# An antibody Fv against a nucleotide pyrophosphohydrolase

A tyrosine in a loop between helices is the landmark of this site on a nucleotide pyrophosphohydrolase from unclassified Candidatus Saccharibacteria. All structures and binding effects described here come from a prediction model, and none from the bench.

Target sequence, possibly one domain of the protein: MSDVTDLQKRAMLLRERYNEINDRNGYARWNGQDYTSGLVGDVGDLIKIVMAKENKRSGSDIDDKLRHELGDILWSLFVIAETYNINLEQAFYQTMQELEQRLAA

Starting Fv: VH: EVQLLESGPELVRLGASVKVSCKASGYFSTNGRMYWVKQSHGKSLEWIGYINIKDDKISYNQKFKGKATLTVDKSSSTAFMHLNSLTSEDSAVYYCARTGIKQPHLKIYFYWGQGTSVTVSS VL: DIVMTQAAPSVPVTPGESVSISCRSSKSLEDEYGLNNLYWFLQRPGQSPQLLIYRISERASGVPDRFSGSGSGTAFTLRISKVEAEDVGVYYCMQGADLTRTFGGGTKLDVK

Predicted starting complex, target first:
């Protein structure tokens, strides 16, 4: 069993609950473009949190926001990956292997 | 994020029609709603209706069925509200507002245009 | 339609003091998922409304901590602690629980 693959499955279960919420509220279900646009927003929020952390001492509020934002970004990546039939763990390992081979050469 | 620019003030005759535009800029997502809201001078806000940007589904306040018509031109990122058969009671400021729900935390955004003043004269 | 009532049309306040603004609905705003579609907006003089609070108690992005919301069912409260001069304006509640969205009549905060 892969921990990353289980996380990806868990993200998809949560997405289905969001589909139900959108249905109830009369919004269209999110597609790959919507999740990608949301990710761009999440990265923008992450930049603000990092800037706040660099400008003052760490506190539990700033650290909590950082942890939550990183979790959101990871969730978004899993949902995008599944939307386009990408196993994110496999994609990561393939990228790491390719980069490590380039550096060994 | 989203900025909404409404069309300029309108001075119109009793019984005429008017079309108010609301242009969005800085917008990348096609999901969400465009609300239209009326505010008569010195009075509260009154919801006219909304249009879903992605699927064009419309919901009207019953009071405004037959008075207001909502449309969207996705190619220009512009929403429109058409008011017909104008009376003095239609004199008001009309706002557009863009709203939606962002996953995963279901945060709500609500961005307002600057308002369009419509004055109906006899 | 769900009627939204703000009983106080105006509330005077001195900067630095706290104030509460009340809103009541004619029906419960809670949906089957336990979510309450109750909003608070501020309209400063000469400006468009801006979102302060959604779902009774969630602050919108950029809204200071001195704004907080509470309530349940049919009774809702916006609290402003340590009021500042820039908080002057009219505060509206709105419900989004029904097909027709409705606003309260507004409460003017008169900051001296």

Numbering is sequential along each chain. Antibody residues carry HC (heavy chain) or LC (light chain), and unprefixed residues belong to the target. The landmark is Y27, in the loop from G26 to N31. CDR-H1 and CDR-H2 meet this loop, while CDR-H3 reaches the aromatic group of Y18, W30 and W75. Each mutant is built on the running best and compared with it, beginning with the starting Fv.

## The target loop and CDR-H3

HC N52F + LC E32L is predicted to destabilize the complex greatly. HC N52 hydrogen bonds to the backbone of G26, which phenylalanine cannot do, while LC E32 has no stable contact. The mutant cannot be placed reliably on the target, and the lost bond is a plausible cause.

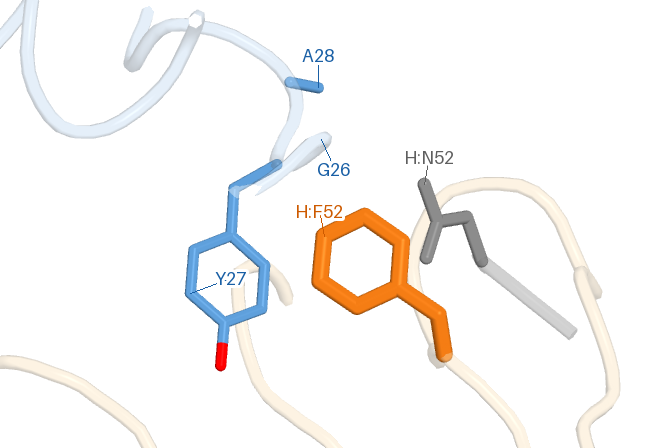
HC N52F beside G26, Y27 and A28, with the old side chain gray, the new one orange and target residues blue. Throughout, dashed lines are the polar contacts of just the one model drawn; only those that persist from model to model count as bonds in the text.

With HC R33L + HC Q103R, predicted binding is weaker. HC R33 bonds to the N25 backbone and lies against Y27. HC Q103 sits among Y18, W30, Y35 and W75, bonding to Y35. The new pose is uncertain, but a charge may be costly to bury among those rings.

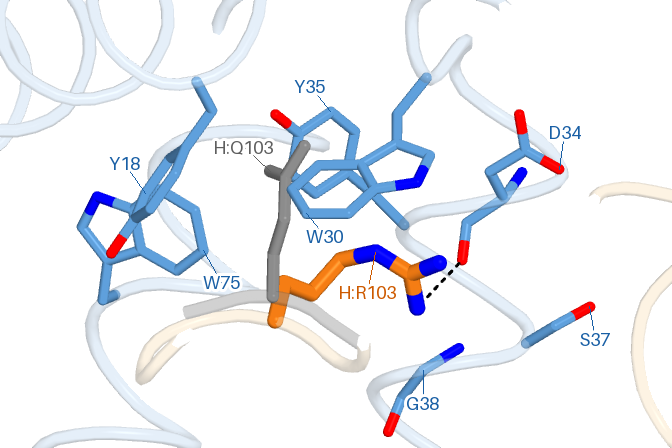
HC Q103R with Y18, W30, Y35 and W75.

The modelled interface deteriorates with HC K54W + HC I101F. HC K54 touches A28, bonds to the R29 backbone and forms a salt bridge with D34, while HC I101 rests on Y27. No dependable pose emerges. Tryptophan cannot pair with a carboxylate, which may explain the loss.

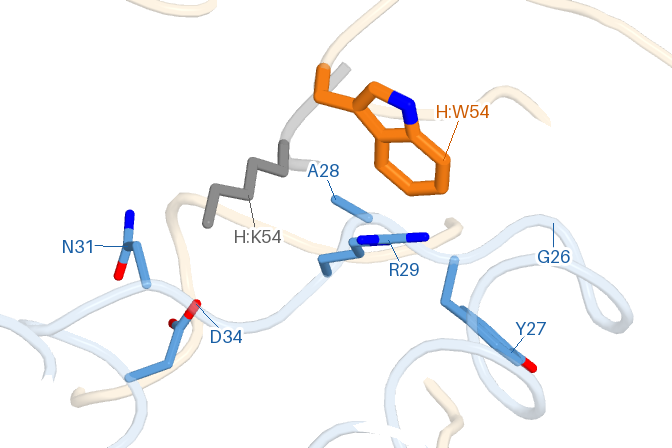
HC K54W near A28, R29 and D34.

HC K102I + HC L106K also weakens predicted binding. HC K102 only grazes W30, whereas HC L106 lies against Y18 and I21. The mutant's placement is unclear, though lysine seems a poor match for that hydrophobic patch.

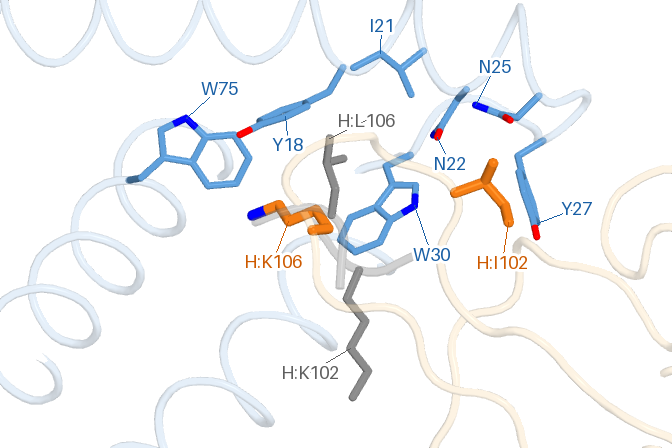
HC L106K and HC K102I, laid onto the earlier design's pose, with Y18, I21 and W30.

HC Q103Y + LC D98G is predicted to stabilize the complex and becomes the running best. The tyrosine keeps Y18, W30 and W75 as neighbours, gives up Y35, and now touches and hydrogen bonds to N22. LC L35 also gains contact with I21. A ring plausibly fills this aromatic pocket better than glutamine. LC position 98 has no stable contact in either form, but its replacement could still contribute.

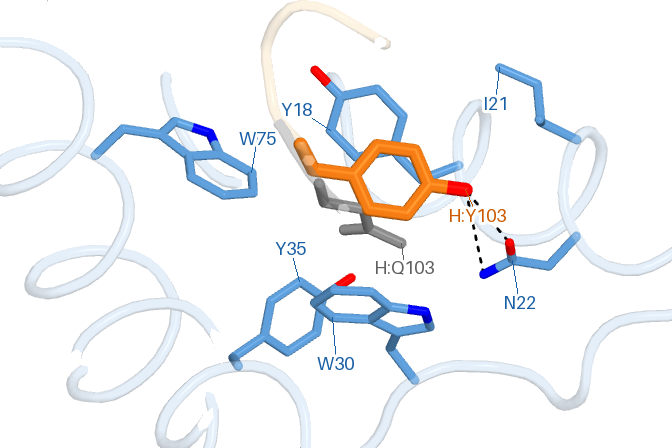
HC Q103Y among Y18, N22, W30, Y35 and W75.

## Around I21, N25 and Y27

HC R33L + LC Y33L leaves predicted binding about the same and is not kept. HC L33 retains Y27 but loses the bond to the N25 backbone, which LC R101 now supplies. LC L33 trades the tyrosine's contact with R24 for E20 and I21. These exchanges may roughly cancel.

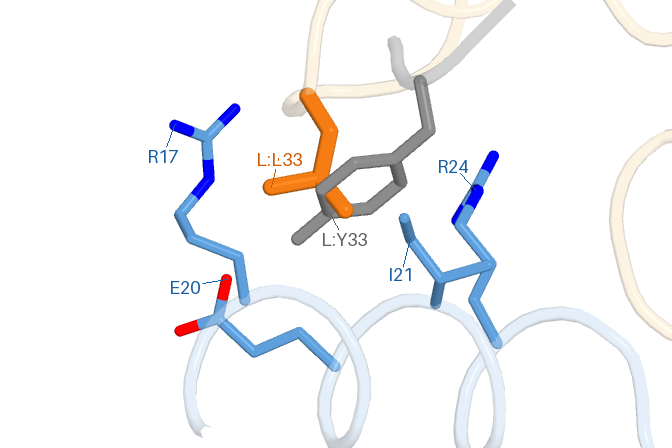
LC Y33L beside E20, I21 and R24.

Predicted binding is much weaker with HC T99D + HC I101Y. HC T99 skims Y27 and HC I101 leans on it, but the mutant has no trustworthy pose. A carboxylate at the base of CDR-H3 may be poorly solvated, or the larger ring may crowd its neighbours.

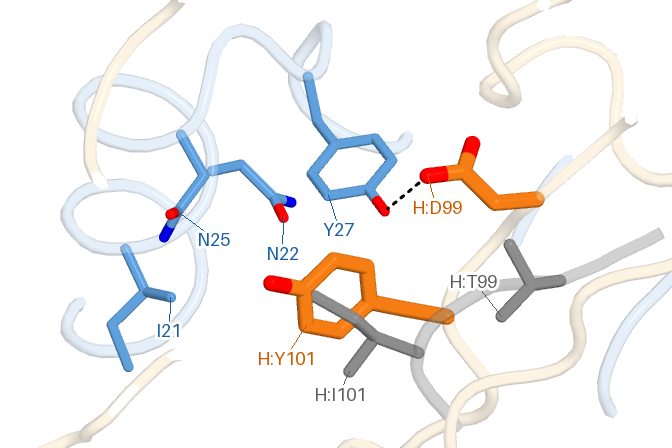
HC I101Y and HC T99D near I21, N25 and Y27.

For HC R33L + HC I101Y, the modelled interface holds level, and the running best stays. Both new side chains touch Y27, and HC Y101 also reaches I21. The arginine's bond to N25 goes, while LC R101 and the LC G98 backbone gain bonds to that residue. HC Y103 loses packing against N22, and HC L106 against I21. Since tyrosine can fit here, HC T99D is the likelier cause of the previous decline.

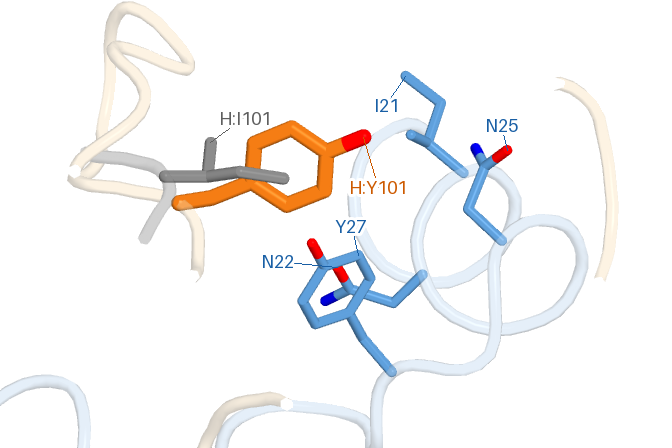
HC I101Y with I21, N22, N25 and Y27.

HC I101Y + HC K102R is predicted to destabilize the complex. In the running best, HC K102 forms a salt bridge with D45, but arginine merely brushes G41 and D45. HC Y101 keeps Y27 without reaching I21, and the same packing against N22 and I21 disappears. Keeping a charge evidently need not keep its salt bridge.

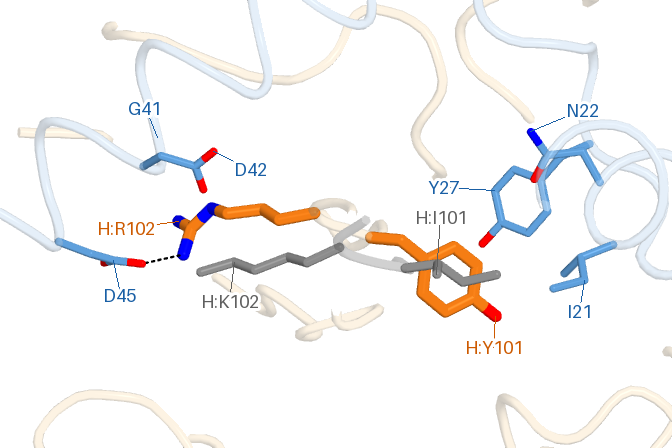
HC I101Y and HC K102R with Y27, G41 and D45.

The modelled interface deteriorates sharply with HC N52R + HC L106G, and the pose becomes uncertain. Arginine may be too long to reproduce the asparagine's bond to G26. Glycine removes the side chain covering Y18 and I21 and may loosen the loop. Either could account for the result.

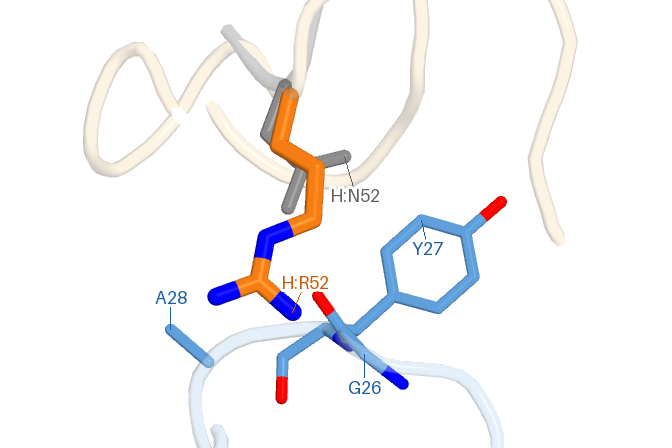
HC N52R, laid onto the earlier design's pose, beside G26, Y27 and A28.

With HC R33L + HC H105S, predicted binding is stronger, and both replacements enter the running best. Leucine again keeps Y27 while LC R101 takes over the N25 backbone bond. Serine only grazes D72, to which histidine was hydrogen bonded, and HC L106 loses I21. These contacts do not explain the gain. Earlier pairings with HC R33L brought no benefit, which hints at a role for the serine without isolating it.

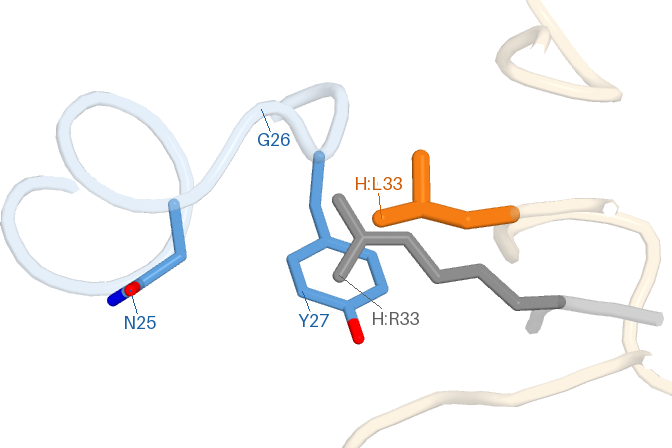
HC R33L beside N25, G26 and Y27.

## The G26 turn and the aromatic pocket

HC L33F + HC Y50W is predicted to destabilize the complex severely. HC F33 adds G26 to its Y27 contact, and HC W50 presses on G26 where tyrosine only skimmed N25 and G26. HC Y27 gains S37 and V40, but LC R101 loses its N25 bond. The added bulk may displace a polar contact worth more than the new packing.

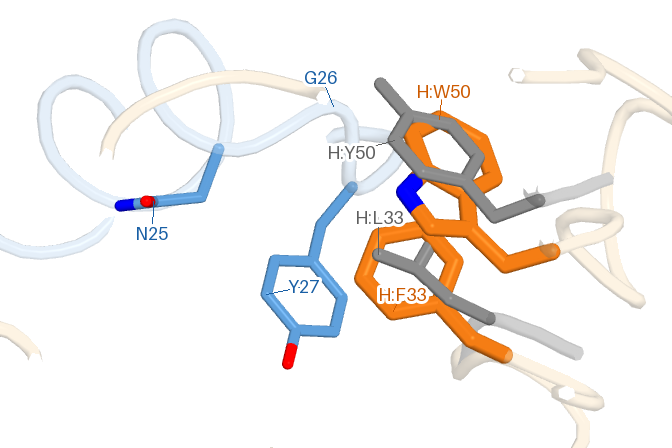
HC L33F and HC Y50W around N25, G26 and Y27.

HC G32F + HC Y103F makes little predicted difference and is set aside. HC position 32 stays marginal to Y27. HC F103 still contacts Y18, N22, W30 and W75 but cannot hydrogen bond to N22, suggesting that the ring matters more than its hydroxyl.

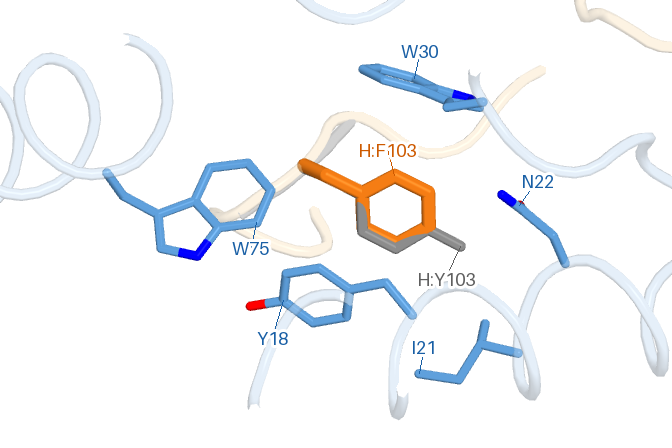
HC Y103F among Y18, N22, W30 and W75.

Predicted binding falls steeply with HC Y50R + HC L106K. The tyrosine's light contact with N25 and G26 and the leucine's contact with Y18 give way to an unresolved pose. As before, lysine may suit the Y18 surface badly, though the arginine could share responsibility.

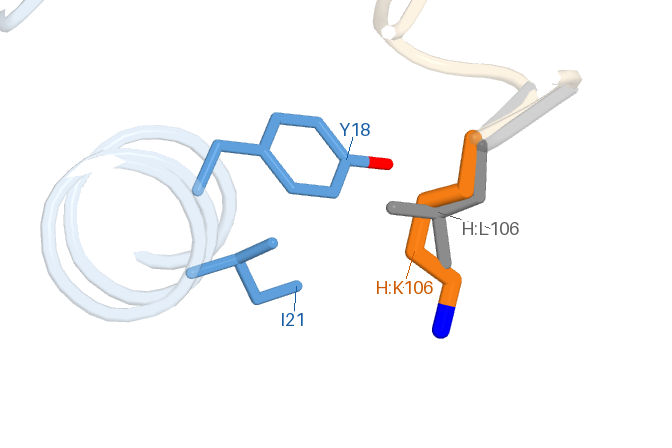
HC L106K next to Y18 and I21.

With HC Y50L + HC Y103W, the modelled interface deteriorates markedly. HC L50 makes no lasting contact. HC W103 keeps the pocket contacts and adds I21, but loses the N22 hydrogen bond. HC K102 gains a salt bridge with D42, and LC Y33 gains packing against R24. The contacts alone do not explain so large a drop. Tryptophan may be too big, or HC Y50, whose replacement has always accompanied a large loss, may support the surrounding loops.

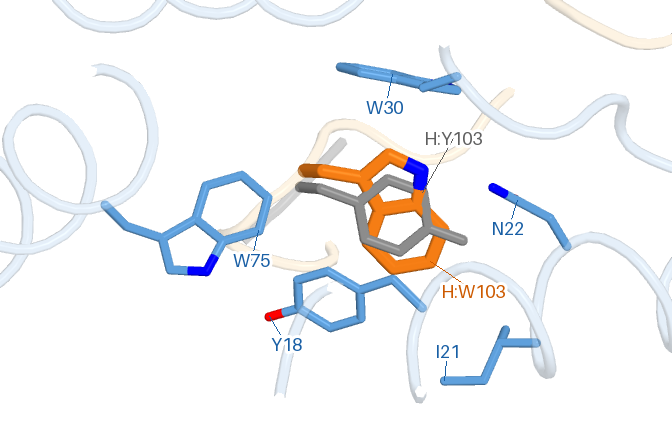
HC Y103W among Y18, I21, N22, W30 and W75.

## The N25 backbone and CDR-L3

HC L33Q + LC G96I strengthens predicted binding and becomes the running best. Glutamine retains Y27 and adds hydrogen bonds to the backbones of N25 and G26. LC position 96 remains at the fringe of N25, while LC N37 gains a bond to it. An amide plausibly suits this exposed backbone, though the isoleucine may help indirectly.

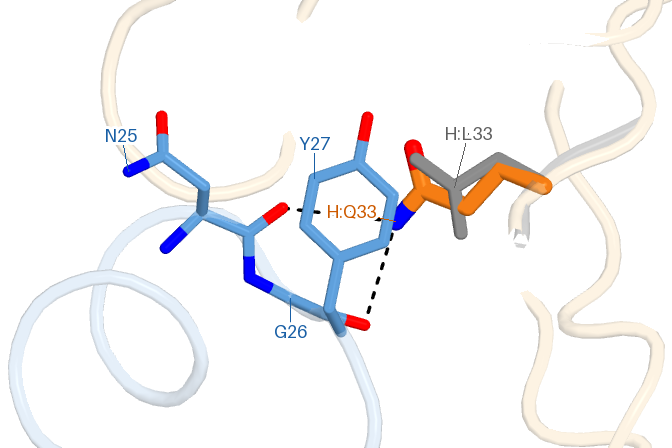
HC L33Q with N25, G26 and Y27.

Predicted binding is far weaker with HC G100D + LC R101L. HC position 100 hardly meets Y27 in either form, and leucine forfeits the LC R101 bond to the N25 backbone. HC N31 shifts from D34 to A28, HC K54 loses its bond to the target's N31, and HC K102 gains packing and a salt bridge with D42. The lost hydrogen bonds, or strain from replacing a loop glycine, may outweigh those gains.

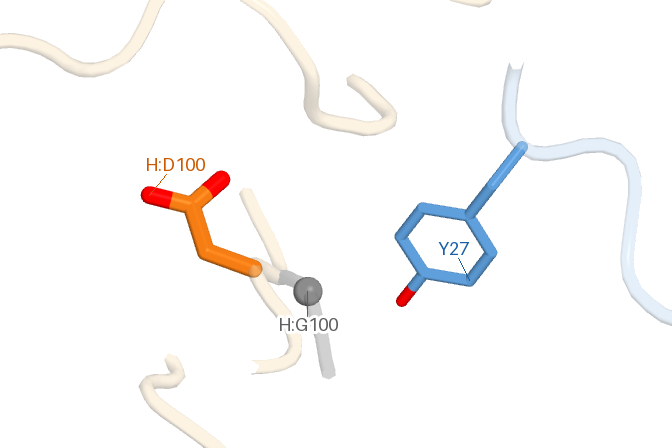
HC G100D beside Y27.

## The whole interface

The best design overall carries HC R33Q + HC Q103Y + HC H105S + LC G96I + LC D98G. Its predicted binding is much stronger than that of the starting Fv, and its interface is modelled with confidence.

Final Fv: VH: EVQLLESGPELVRLGASVKVSCKASGYFSTNGQMYWVKQSHGKSLEWIGYINIKDDKISYNQKFKGKATLTVDKSSSTAFMHLNSLTSEDSAVYYCARTGIKYPSLKIYFYWGQGTSVTVSS VL: DIVMTQAAPSVPVTPGESVSISCRSSKSLEDEYGLNNLYWFLQRPGQSPQLLIYRISERASGVPDRFSGSGSGTAFTLRISKVEAEDVGVYYCMQIAGLTRTFGGGTKLDVK

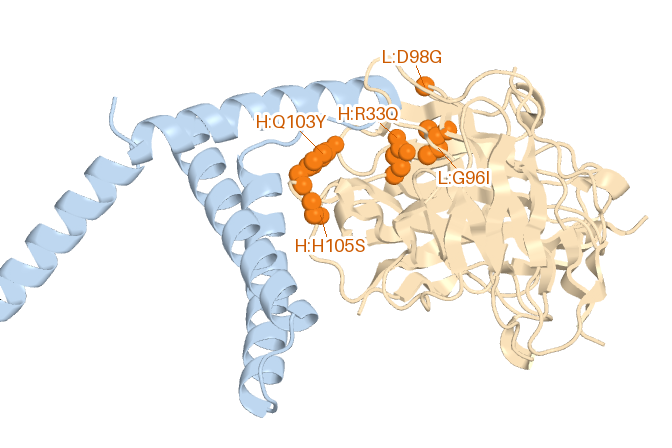
The final complex, with the target pale blue, the binder pale orange and side chains that differ from the start as orange spheres.

Because replacements came in pairs, preferences at single positions remain inferences. The predictions favor tyrosine, or perhaps phenylalanine, at HC position 103, in the pocket of Y18, N22, W30 and W75. They favor hydrophobic support around it: HC P104 against Y18 and W75, HC L106 on Y18, HC I101 on Y27 and LC L35 on I21.

Along N25 and G26, they favor hydrogen bond donors, namely HC Q33, HC N52, LC N37 and LC R101, with HC Y50 retained nearby. At the acidic edges, they favor HC K54 and HC N31 facing D34, and HC K102 facing D45.

The predictions disfavor positive charge at HC positions 103 and 106, aspartate at HC positions 99 and 100, and extra bulk around G26. Added contacts are no guarantee of stronger predicted binding, especially when they cost a hydrogen bond to the target's backbone.